Mutating a minibinder against a DUF6795 domain-containing protein

The target is a DUF6795 domain-containing protein.

Target sequence: MGLFTSLVLFSPVSGVVLKDGAPVEEAEIRQELRLFDEKLPVQRALSDSSGRFHFAIVERRAGLSRIVPHEPVITQTIIITYAGKEYEAWIHTKNSYELNSELDGHPLRLQCELSREPDFEGKHYGICKAV

Starting binder: MTERLLNPNELLYRFTFDAAHLSERGLELLANQYEGRAREHTQRWLAPFRPGLAAGDVERTSEPHPDGTMTVSYRVAFRPATPEDEAAAR

Computed backbone of the complex, before any changes:
Amino acid sequence: MGLFTSLVLFSPVSGVVLKDGAPVEEAEIRQELRLFDEKLPVQRALSDSSGRFHFAIVERRAGLSRIVPHEPVITQTIIITYAGKEYEAWIHTKNSYELNSELDGHPLRLQCELSREPDFEGKHYGICKAV
Amino acid sequence: MTERLLNPNELLYRFTFDAAHLSERGLELLANQYEGRAREHTQRWLAPFRPGLAAGDVERTSEPHPDGTMTVSYRVAFRPATPEDEAAAR
Repeated sequence: MGLFTSLVLFSPVSGVVLKDGAPVEEAEIRQELRLFDEKLPVQRALSDSSGRFHFAIVERRAGLSRIVPHEPVITQTIIITYAGKEYEAWIHTKNSYELNSELDGHPLRLQCELSREPDFEGKHYGICKAV
Repeated sequence: MTERLLNPNELLYRFTFDAAHLSERGLELLANQYEGRAREHTQRWLAPFRPGLAAGDVERTSEPHPDGTMTVSYRVAFRPATPEDEAAAR
């Protein structure tokens, strides 16, 4: 029995930025998040020499006196900026606090090809594909 | 998001999101996702107490703000449930 429960707002993300299949270094990746209308602090990362980036889990602890029966509306956005251009990487809404609920229980491992036109993959939209 | 009953036959939902970095297509698709959430929630809201009704037409209105955010409101009207609606709710 725990005194708290974890409410996952954004599951951990491991991604790679590619351009025409080659890794892109020093792309700026911005992770944005709203819980209902509450804007959370923006997280930022730079892709490394292998094009990789990572965001830690974003979660909120709720005490026993704060049991929330209603489904959340969590809005998740990742934007990649490279060479002065912005790319819609990940646009998604979810109504669950469960870890990895974004991809039905699978970890968020994303391959983001800058030359790709954004489109849907399942319930998320953007240039990133789950791998 | 707290839904609000506007009248006996409609629920209202409002969502605010950061729109400044989204393309026109991205904005439309995000707004469509919110509409789906509102419809699904209305269906679950109706099921225990109004099983003869289902989520029906949704009226969407948008308000862009100077800070680059946008608020979208969804009015979800109720309609008579069909046998297909009732089967899906089980």

None of these binders has been made or tested, so every structure and binding effect described here is a prediction.

1. Does R37G, in the binder's first helix, make the binder–target association less stable? Prediction: yes, association becomes less stable. Neither the starting design nor the variant can be placed reliably on the target, so no contact explains the decline. Glycine often destabilizes helices, which may play a part. The starting design remains the incumbent, the best design so far and the one that receives the next mutation.

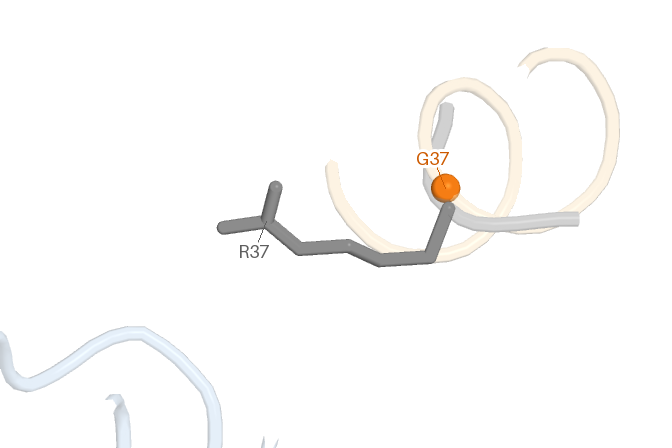
R37G, with the old binder laid onto the new pose and no target residue near enough to draw; close-ups show the old side chain in gray, the new one in orange and target residues in blue. Here and below, any dashes link polar atoms that lie close in one sampled model; only those that persist from model to model count as bonds in the text.

2. What happens to binding with T69Y, in the binder's fourth strand? Prediction: it likely goes down. A small, branched side chain gives way to a large aromatic one, and the binder still has no dependable position on the target. Both residue types generally suit strands, and the cause of the decline is unclear. T69 stays.

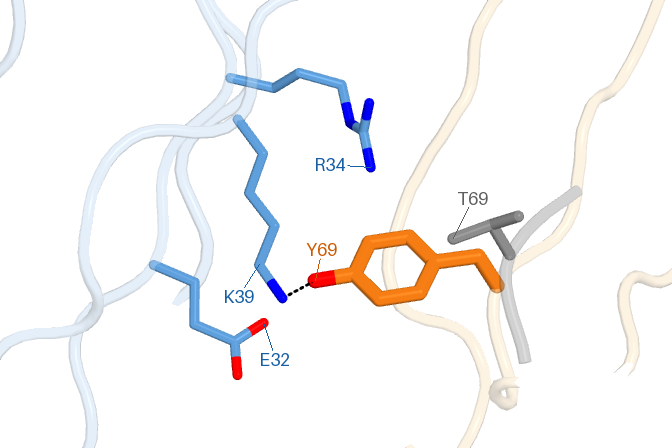
T69Y, with target residues E32, R34 and K39.

3. If we introduce Q33T in the first helix, should we expect the binder to improve? Prediction: no, expect a decline. The modelled complex is too uncertain, before and after, for contacts to be compared. Threonine is shorter than glutamine and branches close to the backbone, so it may cost both reach and helix stability. Q33 is kept.

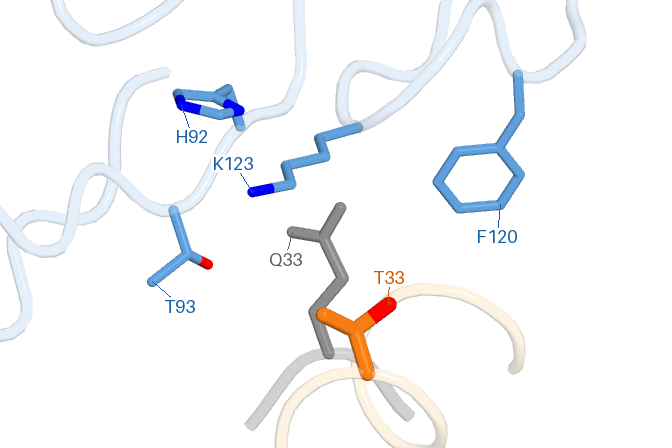
Q33T, with target residues H92, T93, F120 and K123.

4. Would the R37S variant bind the target less well than the incumbent? Prediction: no, it would bind far better. The binder now takes a well-defined position, with S37 on its first helix hydrogen bonding to the target's N95. Removing arginine's bulk and charge seems insufficient, since glycine does that too and fares worse. Serine probably succeeds by combining small size with a hydroxyl group, while leaving the helix less flexible than glycine would. R37S is carried forward.

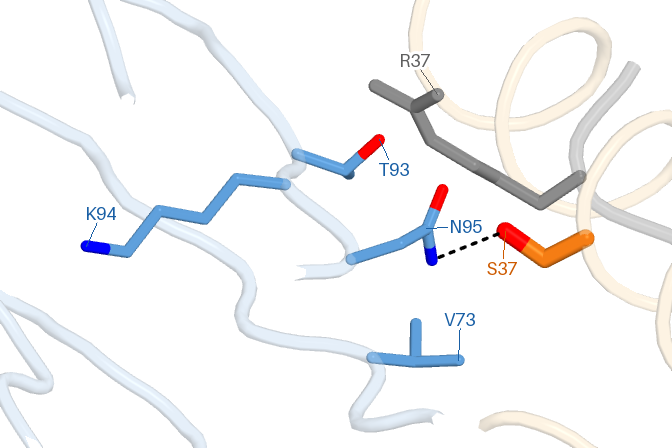
R37S, with target residues V73, T93, K94 and N95.

5. True or false: Y34L, in the first helix, would outperform the incumbent in binding the target? Prediction: false, it would fall far short. The binder's Y34 rests against the target's V73 and T93 and hydrogen bonds to its T75. With leucine there, the complex loses its clear arrangement. Leucine is hydrophobic but has neither the ring nor the hydroxyl, which suggests that a greasy side chain alone is not enough. Y34 stays.

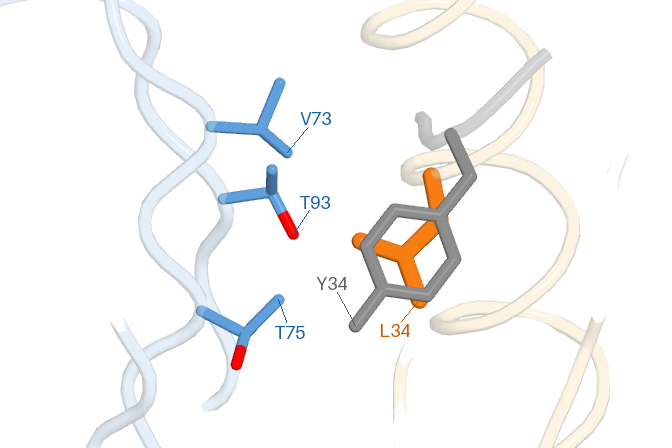
Y34L, with target residues V73, T75 and T93.

6. Assume Q33E is introduced in the first helix. Is binding expected to drop? Prediction: yes, sharply. The binder's Q33 lies against the target's T93, hydrogen bonding to that side chain and to the target backbone at T93 and K123. The variant has no reliable binding mode. Glutamate has nearly the same shape, but it cannot donate hydrogen bonds to backbone carbonyls, and its charge is probably costly to bury. The mutation is dropped.

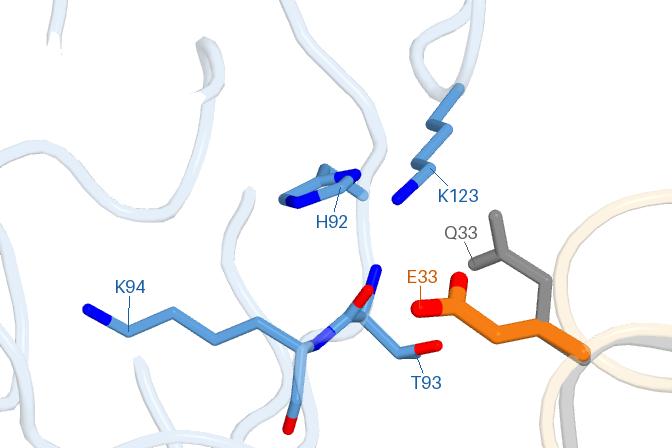
Q33E, overlaid on the earlier design's pose, with target residues H92, T93, K94 and K123.

7. Does L29Q, in the first helix, make the association less stable? Prediction: no, stability is about the same. Leucine touches the target's I91, F120 and Y125, whereas glutamine keeps only the aromatic partners. The binder's Q33 gains a hydrogen bond to the target's I91 backbone and contact with its H92, but loses the bond to its K123 backbone. The binder's R25 also loses its bond to the target's P118 backbone, and the binder's R44 leaves the target's E71. These changes appear to cancel, and L29 stays.

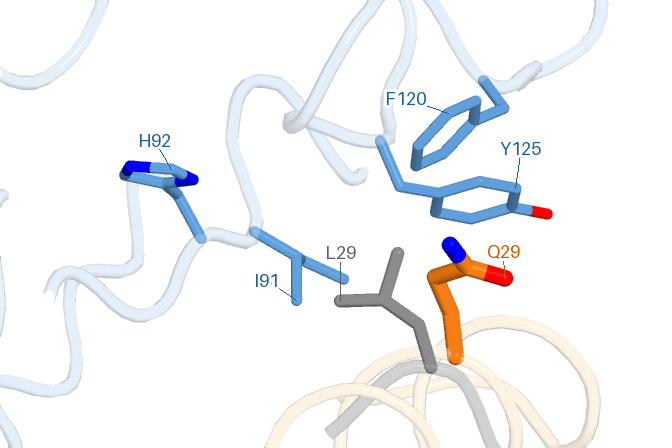
L29Q, with target residues I91, H92, F120 and Y125.

8. What happens to binding with L22F, in a binder loop? Prediction: it likely goes down a long way. The binder's L22 nestles against the target's I91, and with phenylalanine no trustworthy placement emerges. Both side chains are hydrophobic, so size or shape is the likelier problem: a rigid ring may not fit where leucine does. L22 is retained.

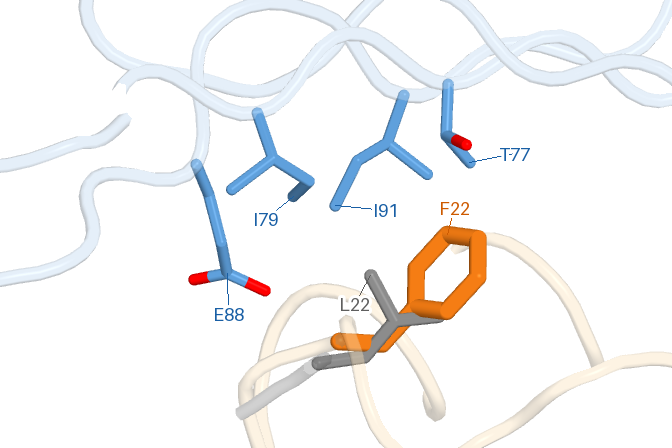
L22F, overlaid on the earlier design's pose, with target residues T77, I79, E88 and I91.

9. If we introduce D18Q in the second strand, should we expect the binder to improve? Prediction: no, expect a steep decline. The binder's D18 forms salt bridges with the target's R34 and K39 and leans on that lysine, although it also lies near the target's negatively charged E32. With glutamine, the binder's position becomes uncertain. A neutral side chain would relieve the repulsion, but the salt bridges seem to be worth much more. D18 stays.

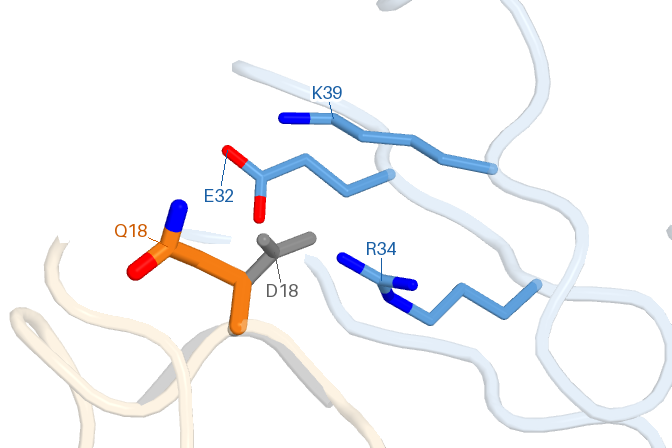
D18Q, overlaid on the earlier design's pose, with target residues E32, R34 and K39.

10. With M1E at its N-terminus, would the binder hold the target less well than the incumbent does? Prediction: yes, much less well. The binder's M1 lies against the target's F36 and V73, and the variant finds no convincing arrangement. Flexible, nonpolar methionine suits such a patch, while glutamate probably prefers to remain in water. Even a terminal residue can matter, and M1 is kept.

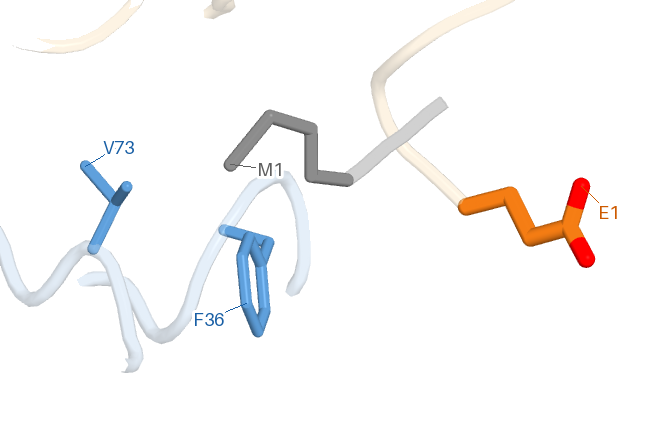
M1E, with target residues F36 and V73.

11. True or false: L29H, in the first helix, would outperform the incumbent in binding the target? Prediction: true, by a wide margin. Histidine preserves leucine's packing against the target's I91, F120 and Y125, reaches its H124, and hydrogen bonds to its backbone at I91 and K123. Elsewhere, the binder's Q33 gains packing and a hydrogen bond with the target's H92, and the binder's M1 backbone bonds to the target's D37. Since glutamine only ties with leucine, the benefit probably comes from having polar atoms in a flat ring that also packs well. L29H joins R37S in the incumbent.

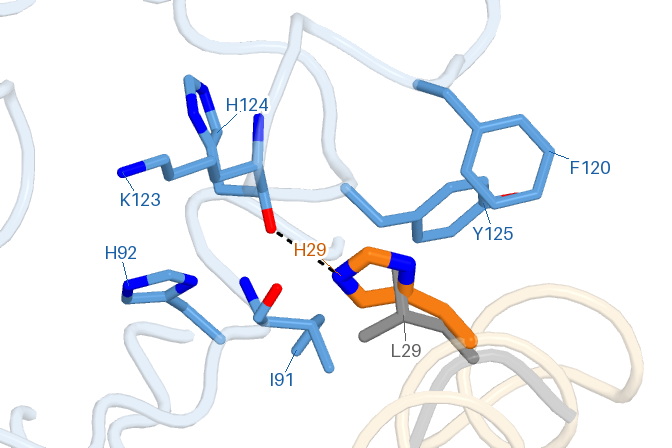
L29H, with target residues I91, H92, F120, K123, H124 and Y125.

12. Assume Q33Y is introduced in the first helix. Is binding expected to drop? Prediction: yes, steeply. The binder's Q33 now fits against the target's H92 and T93, hydrogen bonding to their side chains and to the target backbone at T93 and K123. Tyrosine leaves the complex poorly defined, perhaps because it is too bulky and cannot reproduce that network. Together with the threonine and glutamate results, this points to a need for glutamine's length and amide group. Q33 stays.

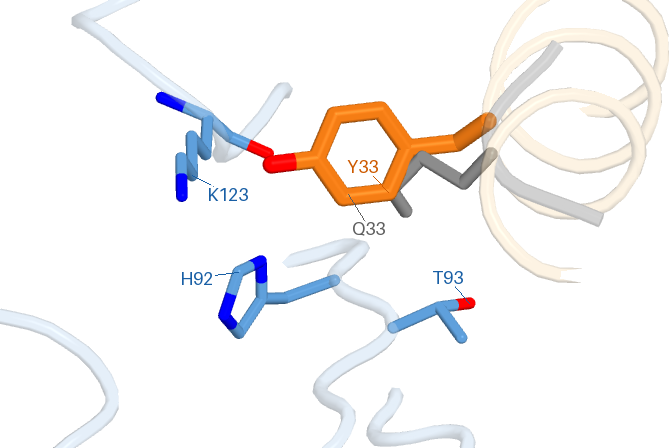
Q33Y, with target residues H92, T93 and K123.

13. Does E40R, in the first helix, make the association less stable? Prediction: no, association becomes more stable. The binder's E40 puts a negative charge close to the target's E71. Arginine instead lies along E71 and forms a salt bridge with it, while the binder's R44 gives up its contact there. Turning repulsion into attraction plausibly explains the gain. E40R is carried forward with R37S and L29H.

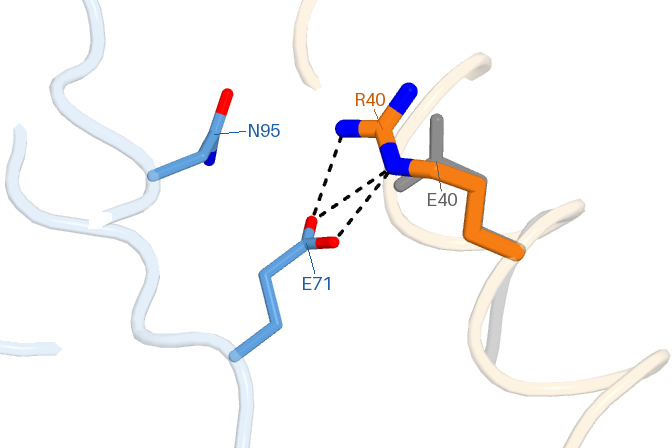
E40R, with target residues E71 and N95.

14. What happens to binding with S23N, in a binder loop? Prediction: it likely stays put. Serine hydrogen bonds to the target's E88 through its backbone and side chain, and so does asparagine. The larger residue adds packing against E88, but the binder's L30 loses touch with the target's H92. Preserved hydrogen bonding may be why so little changes. The incumbent keeps S23.

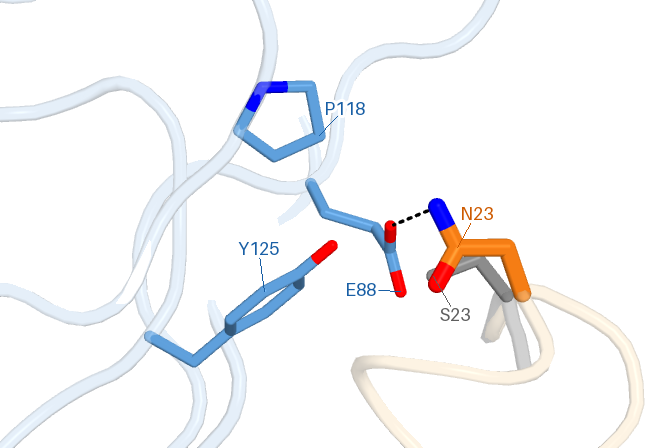
S23N, with target residues E88, P118 and Y125.

15. If we introduce H21Y in the same loop, should we expect the binder to improve? Prediction: no, expect a large decline. The binder's H21 sits against the target's E86 and hydrogen bonds to it, whereas the variant cannot be positioned with any certainty. Tyrosine can also donate a hydrogen bond, but its hydroxyl lies farther from the backbone and may overshoot that partner. H21 stays.

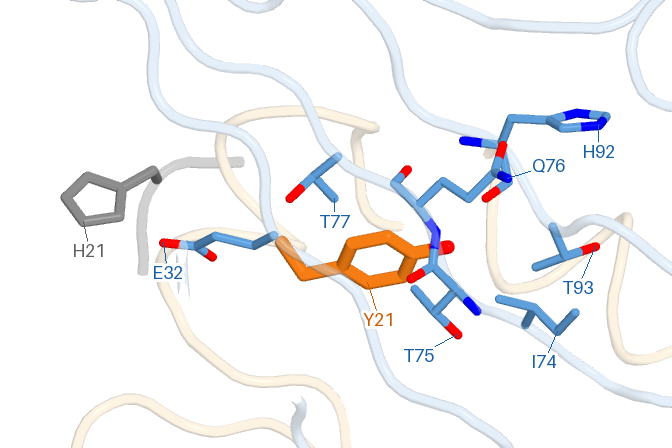
H21Y, overlaid on the earlier design's pose, with target residues including E32, T75, T77 and H92.

16. Would the Y34S variant bind the target less well than the incumbent? Prediction: yes, less well. From the first helix, tyrosine reaches the target's V73, T75 and T93, while serine makes no lasting contact. The binder's M1 gains a backbone hydrogen bond with the target's F36 and packing against its V73. The binder's T16 switches its backbone bond from the target's D37 to its R34, and the binder's R25 comes away from the target's F120. These shifts apparently cannot replace the ring and its far-reaching hydroxyl, which leucine also lacks. Y34 is kept.

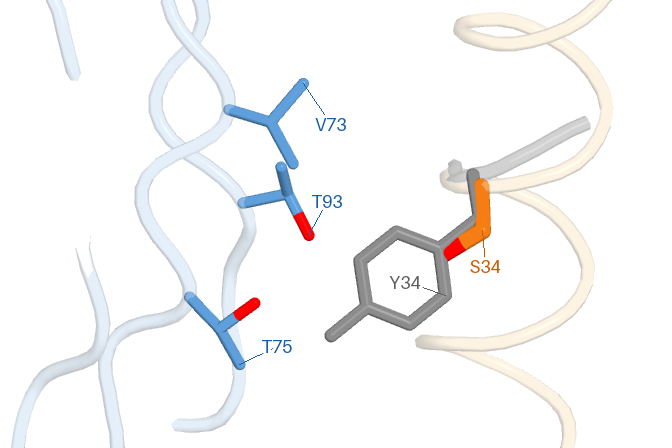
Y34S, with target residues V73, T75 and T93.

The best design overall carries L29H, R37S and E40R. It is predicted to bind far better than the start, through a well-defined interface.

Final binder: MTERLLNPNELLYRFTFDAAHLSERGLEHLANQYEGSARRHTQRWLAPFRPGLAAGDVERTSEPHPDGTMTVSYRVAFRPATPEDEAAAR

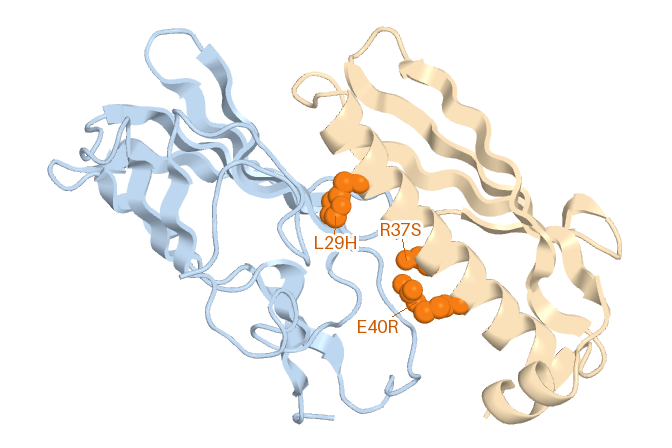
The whole final complex, with the target in pale blue, the binder in pale orange and the side chains that differ from the start as orange spheres.

The predictions favor a binder whose first helix combines close packing with hydrogen bonding. At binder position 29 they favor histidine, which fits among the target's I91, F120, H124 and Y125 while bonding to its backbone. They favor glutamine at 33 for the target's H92 and T93, tyrosine at 34 for its V73, T75 and T93, and a small, polar serine at 37 for its N95. Arginine at 40 complements the target's E71. In the model, the binder's R25 also pairs with the target's D119, and the binder's L30 and F15 add hydrophobic contact, though no trial tests these positions.

Outside the helix, the favored binder residues are a nonpolar M1 against the target's F36, a negative D18 for its R34 and K39, H21 for its E86, and an aliphatic L22 against its I91. Binder position 23 accepts either serine or asparagine as a partner for the target's E88.

The predictions argue against larger aromatic side chains at binder positions 21, 22 and 33, negative charge at 1, 33 and 40, and trading the charge at 18 for an amide. They also disfavor smaller side chains at 34 and either arginine or glycine at 37. Threonine at 33 and tyrosine at 69 fare poorly too, though both are tried only in a design whose placement is uncertain.